# Redesigning a minibinder against virginiamycin A acetyltransferase

The target was bacterial virginiamycin A acetyltransferase.

Target sequence: MVGNDVWIGMDACIMPGVKIGDGAIIAAKSVVTKDVQPYTIVGGNPSKELKKRFSDNIITALLDVAWWEWDIEKISNHIDIIMNGDRAALLHMK

Starting binder: DKNAIVGEYIFTIELSSGETKTFTLPVTREDFYSSNYKELFKKYFKKIEKEIPESEDELKQILIKLITFLQILKETREIEKELQ

Folding the sequences together gives this model.
Amino acid sequence: MVGNDVWIGMDACIMPGVKIGDGAIIAAKSVVTKDVQPYTIVGGNPSKELKKRFSDNIITALLDVAWWEWDIEKISNHIDIIMNGDRAALLHMK
Amino acid sequence: DKNAIVGEYIFTIELSSGETKTFTLPVTREDFYSSNYKELFKKYFKKIEKEIPESEDELKQILIKLITFLQILKETREIEKELQ
Repeated sequence: MVGNDVWIGMDACIMPGVKIGDGAIIAAKSVVTKDVQPYTIVGGNPSKELKKRFSDNIITALLDVAWWEWDIEKISNHIDIIMNGDRAALLHMK
Repeated sequence: DKNAIVGEYIFTIELSSGETKTFTLPVTREDFYSSNYKELFKKYFKKIEKEIPESEDELKQILIKLITFLQILKETREIEKELQ
């Protein structure tokens, strides 16, 4: 089954019974033969882990800022900063 | 070619009823390579708009998911560059 916040590239083939973890990125034309861990990027035929989306340092900063807990107006006004993922910029917005 | 679908983004929100709703957003090549995030946000919000959120909580979930979508597009483009 496919989790939340998943990207599936064009012509990727996910074998029956494979579970796609939340936040996974499946590269185009990949053949996914095994479960994909959350927040993991896979590619190739057969698919292999290419990298994790987040380092521990980035996870720590994101949890500290927790921009998803901001009200709608604040999120809407700071989309550019959120998109850039600059740890220092995000922390200054707290 | 710019209108070709290069992938899709899949996300789920929780409705006030406790049910979940799954969205699938196919993405064109033109959009995949765009760095105009505000225009992308507006464009994809309009595609979801027809299934209008019934509450502020649902609207907020949509906002968060669209920002997450844009972040994933950016990451996926960077990975594609690394593989080339």

Every structure and binding outcome here was computed, and nothing was measured.

## Step 1

The binder's Glu8 went to Ser, Phe32 to Met and Glu82 to Asp. Glu8 had paired backbones with target Ile8, while Phe32 lay against target Trp7 and Glu82 grazed target Lys51. The variant was predicted to associate about as readily as the starting design, which remained the incumbent. Ser8 kept the pairing, which needs no particular side chain. Met32 only brushed Trp7, and Asp82 made no lasting contact.

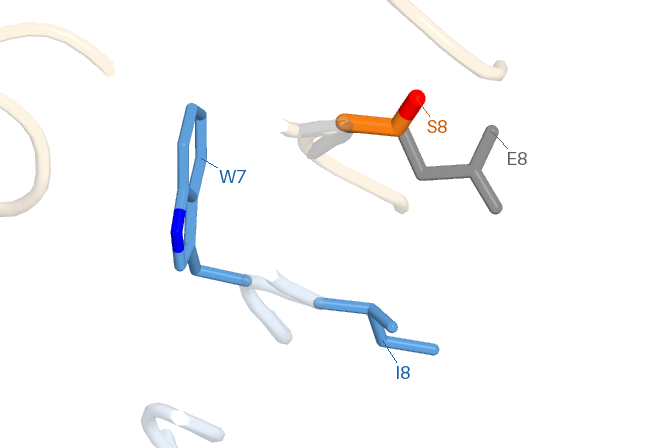
Glu8 to Ser beside target Trp7 and Ile8, with the old side chain gray, the new one orange and target residues blue. The close-ups each come from a single predicted structure, whose polar contacts are dashed; the text counts only contacts that most of the models share.

## Step 2

Phe32 went to Met, Ile72 to Leu and Thr76 to Lys. All three had touched target Trp7, and Ile72 also met target Asp5, Ile25 and Arg53. This variant showed reduced predicted binding and was dropped. Leu72 lost Asp5, Lys76 reached Ile25, and binder Tyr9 left Trp7. Since Met32 had been tolerated before, I suspect the other swaps, both of which removed a beta-branched side chain beside the indole.

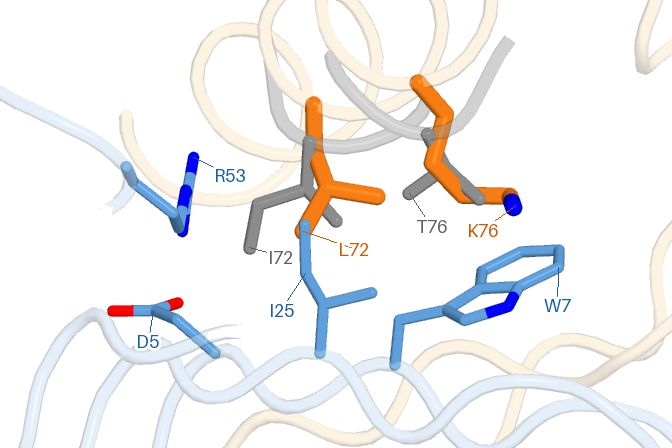
Ile72 to Leu and Thr76 to Lys among target Asp5, Trp7, Ile25 and Arg53.

## Step 3

Phe11 went to Pro and Val27 to Phe. Phe11 had skimmed target Asn4 and Asp5, and Val27 rested on target Trp7. The computed consequence for complex formation was a large loss, and the pair was discarded. Phe27 still met Trp7, but hydrogen bonds from binder Tyr9 to Asp5 and binder Thr12 to Asn4 vanished. Proline, lacking an amide hydrogen, may have distorted the binder's first strand, though the bulkier Phe27 could have contributed.

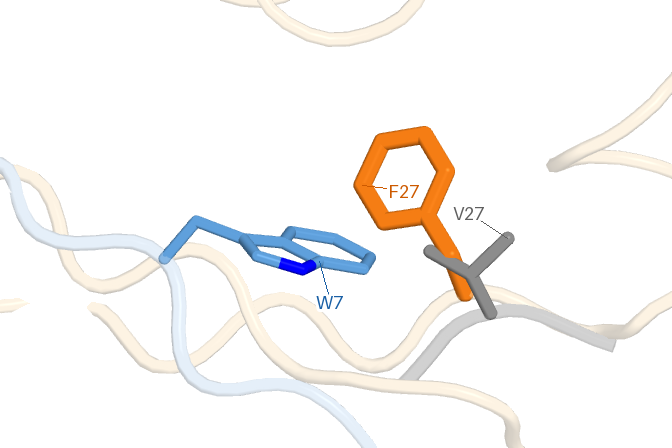
Val27 to Phe next to target Trp7.

## Step 4

Tyr9 went to Ser and Glu82 to Arg. Tyr9 had hydrogen-bonded to target Asp5 and leaned on target Trp7, whereas Glu82 just reached target Lys51. What these swaps produced was essentially unaltered predicted binding, so the incumbent stood. Ser9 grazed target Val6 and Trp7, Arg82 found no stable partner, and binder Lys38 gained a salt bridge to target Asp80. The tyrosine seemed dispensable, unless that bridge masked its loss.

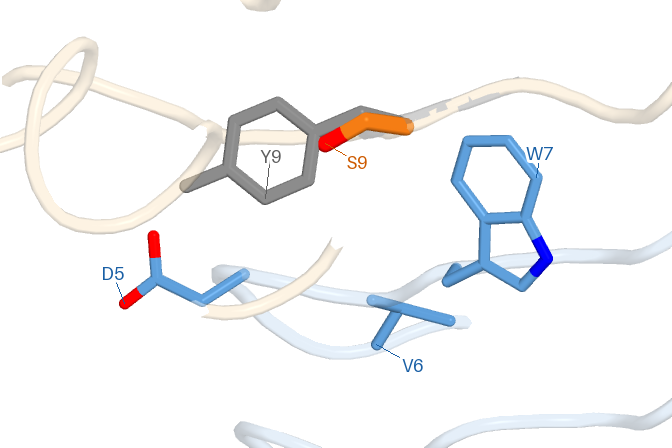
Tyr9 to Ser near target Asp5, Val6 and Trp7.

## Step 5

Thr68 went to Arg and Ile79 to Val, both in the binder's third helix. Thr68 had sat against target Asp5, and Ile79 against target Ile41. These swaps yielded a tighter predicted binder, which became the incumbent. Arg68 formed salt bridges with target Asp5 and Asp56, while Val79 kept Ile41 and added target Lys51. A long cation between carboxylates is a plausible explanation, although neither swap was tried alone.

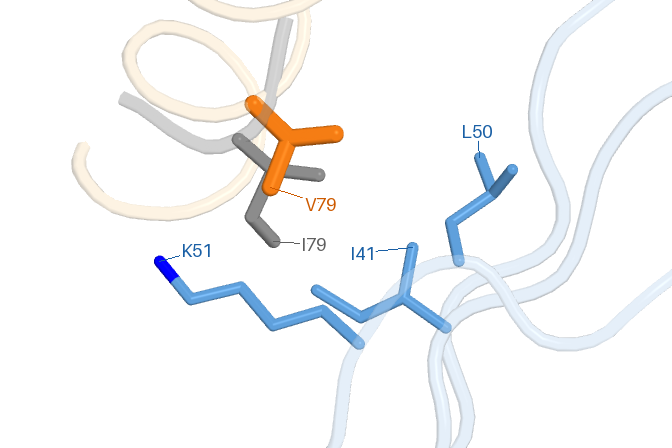
Ile79 to Val with target Ile41, Leu50 and Lys51.

## Step 6

Thr12 went to Ser and Tyr37 to Trp. Thr12 had bonded to target Asn4 through both backbone and side chain, and Tyr37 lay on target Met83. The variant was expected to associate about as readily as the incumbent and was not kept. Ser12 retained the backbone bond, and Trp37 spread onto target Ile79 and Asp80. Binder Lys38 and Phe41 lost contacts nearby, perhaps offsetting the larger ring.

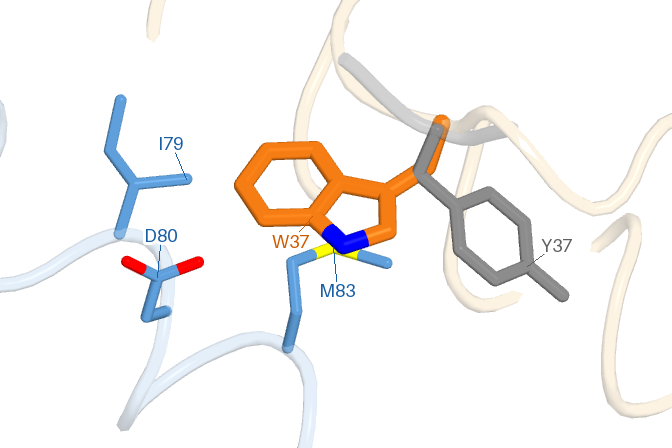
Tyr37 to Trp by target Ile79, Asp80 and Met83, with the old binder laid onto the new pose.

## Step 7

Lys42 went to Arg, Leu70 to Gln and Glu75 to Arg. Lys42 had formed a salt bridge with target Glu73, and Glu75 with target Arg53. Leu70 covered target Ile79 and Met83. The variant showed reduced binding in the prediction and was set aside. Both bridges disappeared, Gln70 held only Met83, and Arg75 sat close to target Lys51. Putting a cation into that basic patch was probably costly, as may have been the polar amide at 70.

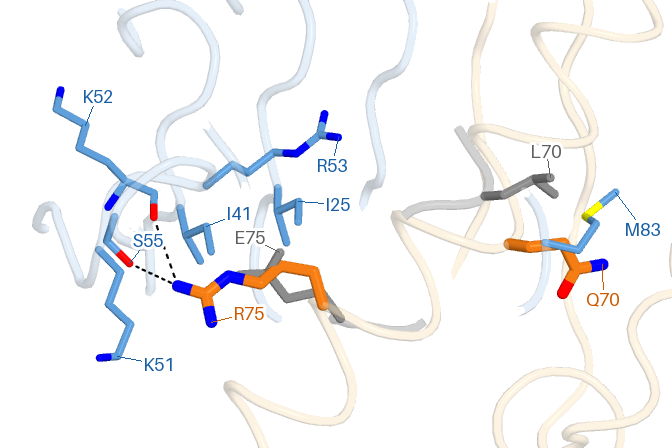
Glu75 to Arg and Leu70 to Gln, with target residues including Lys51, Arg53 and Met83.

## Step 8

Ile10 went to Tyr, Phe11 to His and Ile67 to Glu. Ile10 had paired backbones with target Asp5 and Val6 and touched target Ile8, while Phe11 was peripheral. Ile67 nestled among target Ile59, Trp67, Ile79, Ile82 and Met83. For complex formation the modelled result was a loss, leaving the incumbent in place. Tyr10 preserved the pairing and added target Val2, and His11 stayed peripheral. Glu67 lost Ile59 and Ile79, and a carboxylate in such greasy surroundings was the likeliest liability.

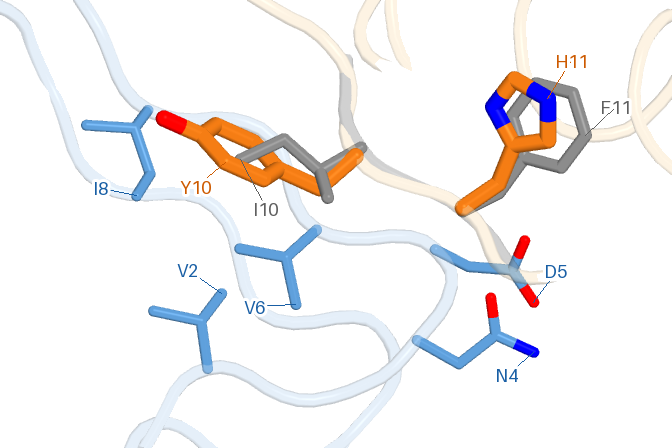
Ile10 to Tyr and Phe11 to His along target Val2, Asn4, Asp5, Val6 and Ile8.

## Step 9

Ile10 went to Leu, Arg68 to Met and Gln71 to Lys. Ile10 had paired with the target strand, Arg68 bridged target Asp5 and Asp56, and Gln71 touched target Ile59 and bonded to the backbone of target Met83. What emerged was weaker predicted binding, so none was retained. Leu10 kept its contacts, but Met68 merely grazed Asp5. Lys71 took over the Asp56 bridge, apparently without making up for the missing charge at 68.

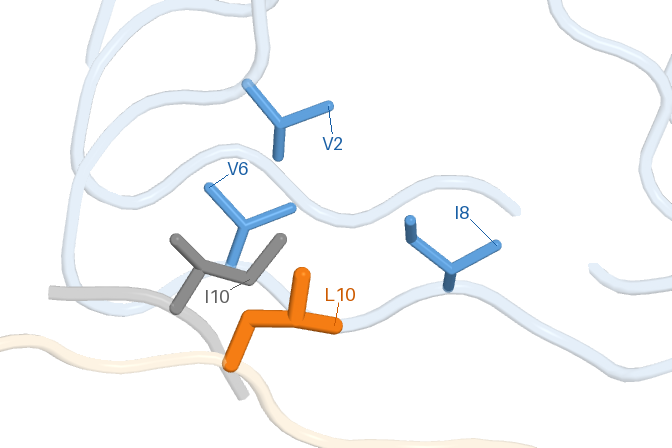
Ile10 to Leu beside target Val2, Val6 and Ile8.

## Step 10

Phe41 went to Met, Ile72 to Lys and Thr76 to Val. Phe41 had spanned target Ile72, Ile75, Ser76 and Ile79. Binder Ile72 and Thr76 shared target Trp7 and Ile25, with the isoleucine also reaching target Arg53. The swaps gave a looser binder by computation and were dropped. Met41 held only Ile79, and Val76 kept the threonine's contacts. Lys72 left Arg53 and gained a salt bridge to target Asp5, but burying its charge may have cost more than that returned.

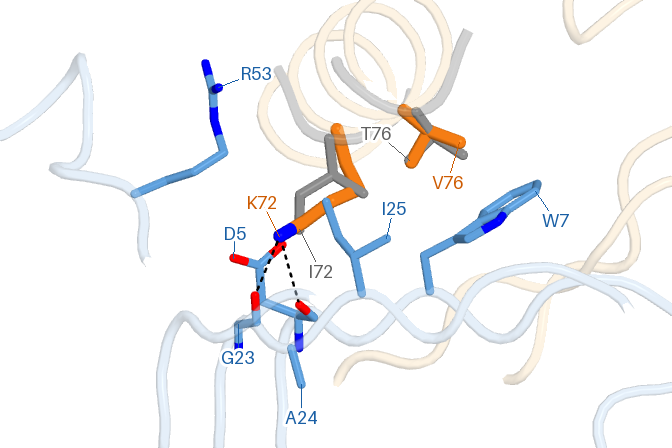
Ile72 to Lys and Thr76 to Val, with target residues including Asp5, Trp7, Ile25 and Arg53.

## Step 11

Arg68 went to Lys and Glu75 to Asp. Arg68 had engaged target Asp5 and Asp56, and Glu75 had engaged target Arg53 while touching target Ile41. The variant was modelled to associate about as readily as the incumbent, which stayed. The salt bridges at both positions survived, although Asp75 lost Ile41. Charge seemed to matter more here than exact shape.

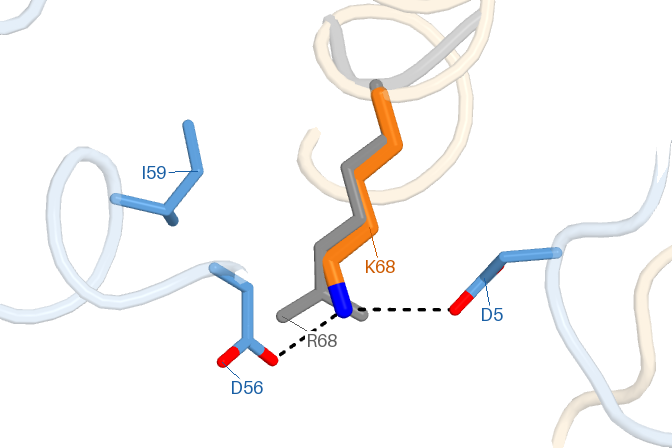
Arg68 to Lys near target Asp5, Asp56 and Ile59.

## Step 12

Glu8 went to Arg and Gln71 to Ser. Glu8 had paired with target Ile8, and Gln71 contacted target Ile59 and Met83. The variant showed essentially unchanged predicted binding and was not adopted. Arg8 kept the backbone pairing and also leaned on Ile8, while Ser71 scarcely reached Met83. Neither the charge at 8 nor the glutamine's hydrogen bond appeared essential.

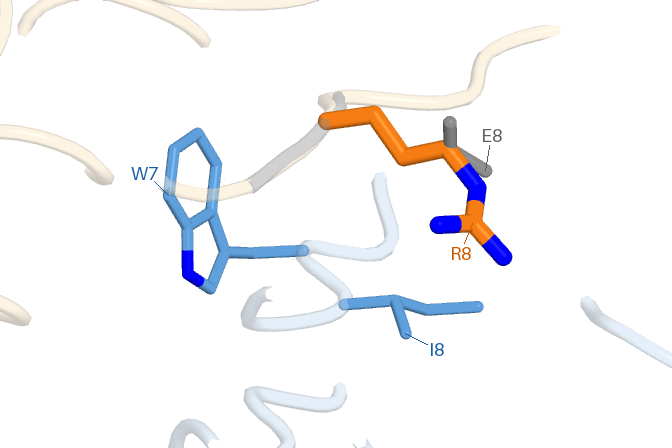
Glu8 to Arg beside target Trp7 and Ile8.

## Step 13

Lys60 went to Ala and Gln71 to Ile. Lys60 had rested on target Trp68, and Gln71 had touched target Ile59 and bonded to the Met83 backbone. The predicted effect on complex formation was a loss, and the incumbent held. Ala60 hardly reached target Trp67 and Trp68, while Ile71 met target Ile58 and Met83 without a hydrogen bond. Since Ser71 had managed without that bond, the shortened side chain at 60 or the branching at 71 seemed likelier causes.

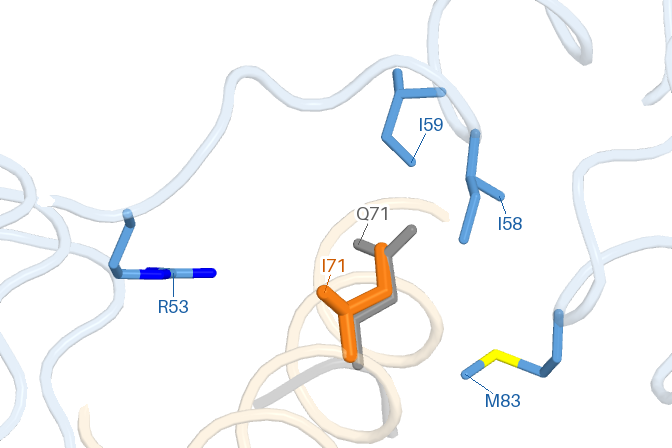
Gln71 to Ile among target Arg53, Ile58, Ile59 and Met83.

## Step 14

Ile67 went to Phe, Arg68 to His and Glu75 to Tyr. Ile67 had occupied the hydrophobic patch around target Trp67, while Arg68 paired with target Asp5 and Asp56, and Glu75 with target Arg53. These swaps produced weaker computed binding and were rejected. The rings all found neighbors on the target: Phe67 added Ile58, His68 met Asp5 and Ile59, and Tyr75 added Ile25. The salt bridges from 68 and 75 were gone, however, and the new packing probably could not replace them.

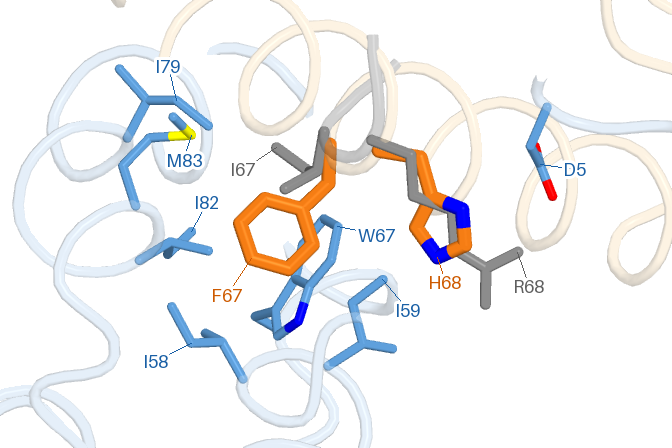
Ile67 to Phe and Arg68 to His, with target residues including Asp5, Ile58, Ile59 and Trp67.

## Step 15

Gly7 went to Trp, Tyr9 to Met and Leu63 to Tyr. Gly7 had skimmed the target from Trp7 to Met10, Tyr9 met target Asp5 and Trp7, and Leu63 contacted target Trp67, Trp68 and Ile75. The changes yielded a far looser predicted binder, which was discarded. The binder's new Trp7 pressed against the target strand and target Ile25 to Ala27. Met9 lost the tyrosine's hydrogen bond, and Tyr63 shifted to target Ile72 and Ser76. Given that Ser9 had been tolerated, crowding at 7 or 63 was the more plausible cause.

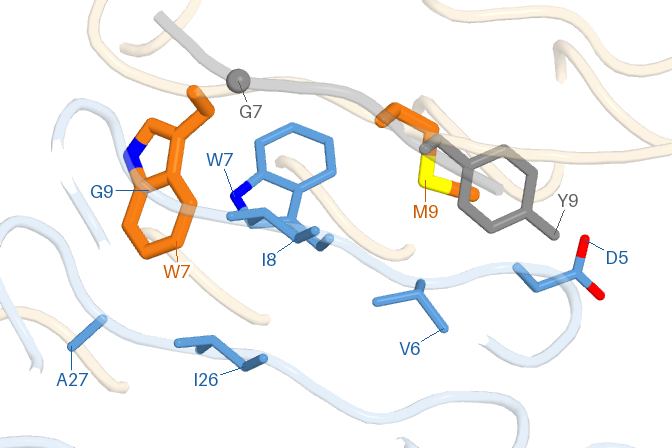
Gly7 to Trp and Tyr9 to Met against target Asp5 through Gly9, Ile26 and Ala27.

## Step 16

Tyr9 went to Phe and Ile67 to Val. Tyr9 had touched target Trp7 and bonded to target Asp5, and Ile67 sat in the patch around target Trp67. The variant was predicted to associate about as readily as the incumbent and was not carried forward. Phe9 lay on target Asp5 and Val6, again suggesting that the hydroxyl was optional. Val67 lost only target Ile79, so a smaller aliphatic group seemed adequate in this background.

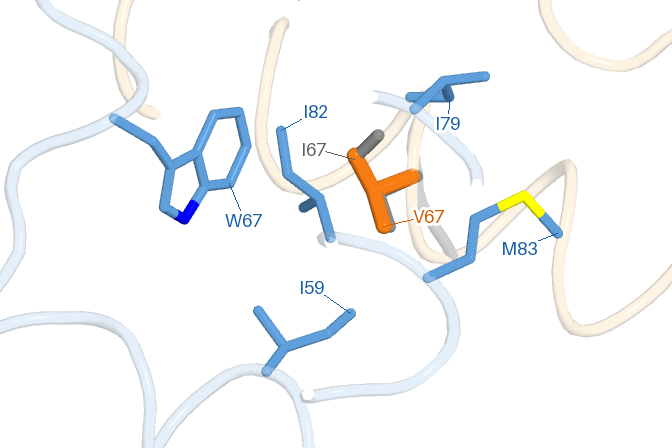
Ile67 to Val amid target Ile59, Trp67, Ile79, Ile82 and Met83.

## Step 17

Glu8 went to Leu, Phe41 to Leu and Lys65 to Ala. Glu8 had paired with target Ile8, and Phe41 lay along the target helix from Ile72 to Ile79. Lys65 bonded to target Asn4 and formed a salt bridge with target Asp5. This variant showed improved predicted binding and became the incumbent. Leu8 kept the pairing, while Leu41 and Ala65 made only glancing contact. Binder Tyr37 and Lys38 now engaged target Asp80, and binder Lys60 bonded to the backbone of target Trp70. The binder may have settled differently, but the contacts did not single out any swap.

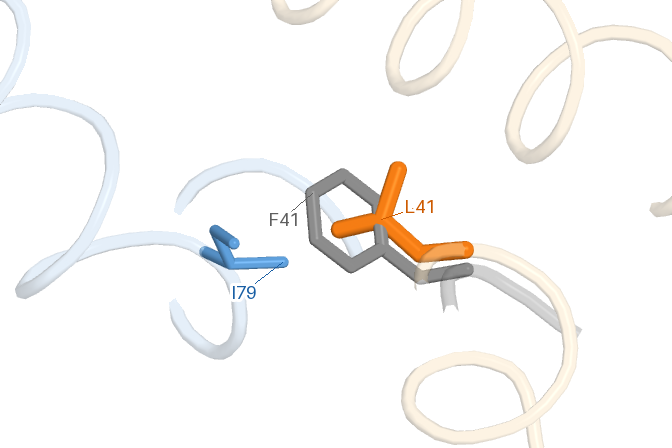
Phe41 to Leu near target Ile79, with the old binder laid onto the new pose.

## Step 18

Leu41 went back to Phe, Ile67 to Val and Thr76 to Ala. Leu41 had grazed target Ile79, Ile67 rested on target Trp67, and Thr76 brushed target Trp7 and Ile25. The computed consequence for complex formation was a loss, so the incumbent remained. Phe41, Val67 and Ala76 met Ile79, Trp67 and Trp7 respectively. However, binder Tyr37 lost its bond to target Asp80, and binder Lys60 and Leu63 left target Ile75. The restored ring may have undone the new seating, though the other swaps could not be excluded.

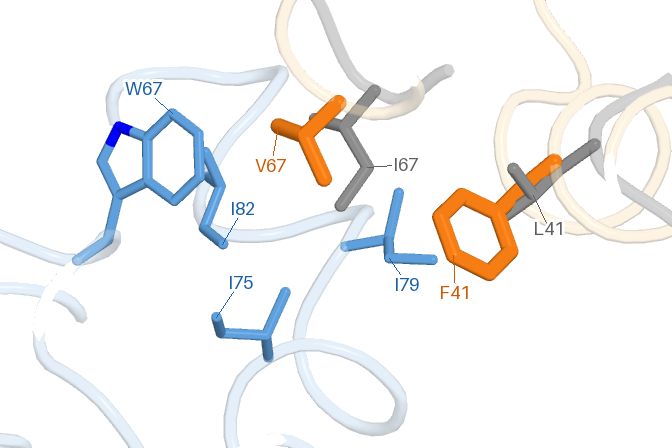
Ile67 to Val and Leu41 to Phe with target Trp67, Ile75, Ile79 and Ile82.

## The resulting design

The best design came from step 17 and carried Glu8 to Leu, Phe41 to Leu, Lys65 to Ala, Thr68 to Arg and Ile79 to Val. It was predicted to bind far better than the start, with a confidently modelled interface.

Final binder: DKNAIVGLYIFTIELSSGETKTFTLPVTREDFYSSNYKELLKKYFKKIEKEIPESEDELKQILIALIRFLQILKETREVEKELQ

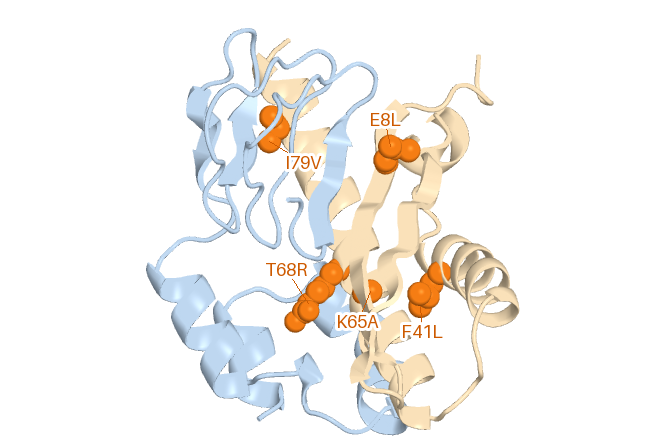
The whole final complex, with the target pale blue, the binder pale orange and side chains that differ from the start as orange spheres.

## What this target wants

The predictions favored a binder strand, residues 6 to 12, paired with the target's backbone from Asn4 to Met10. Positions 8 and 9 accepted varied side chains, whereas designs with Trp at 7 or Pro at 11 fared far worse.

They also favored nonpolar cover for target Trp7, supplied by binder Val27, Phe32, Ile72 and Leu73. Aliphatic residues at binder 63, 64, 67 and 70 suited the surface formed by target Trp67, Trp68, Ile75 and Met83. Around these, the preferred pattern was Arg or Lys at 68 facing target Asp5, and Glu or Asp at 75 facing target Arg53. Binder Tyr37 and Lys38 met target Asp80, and binder Lys60 met the target's Trp70 backbone.

Because swaps came in groups, individual assignments remained inferences. On that footing, the predictions argued against charges at 67 or 72, aromatic rings at 63 or 67, replacing Thr76, and giving up the complementary charges at 68 and 75 for extra packing.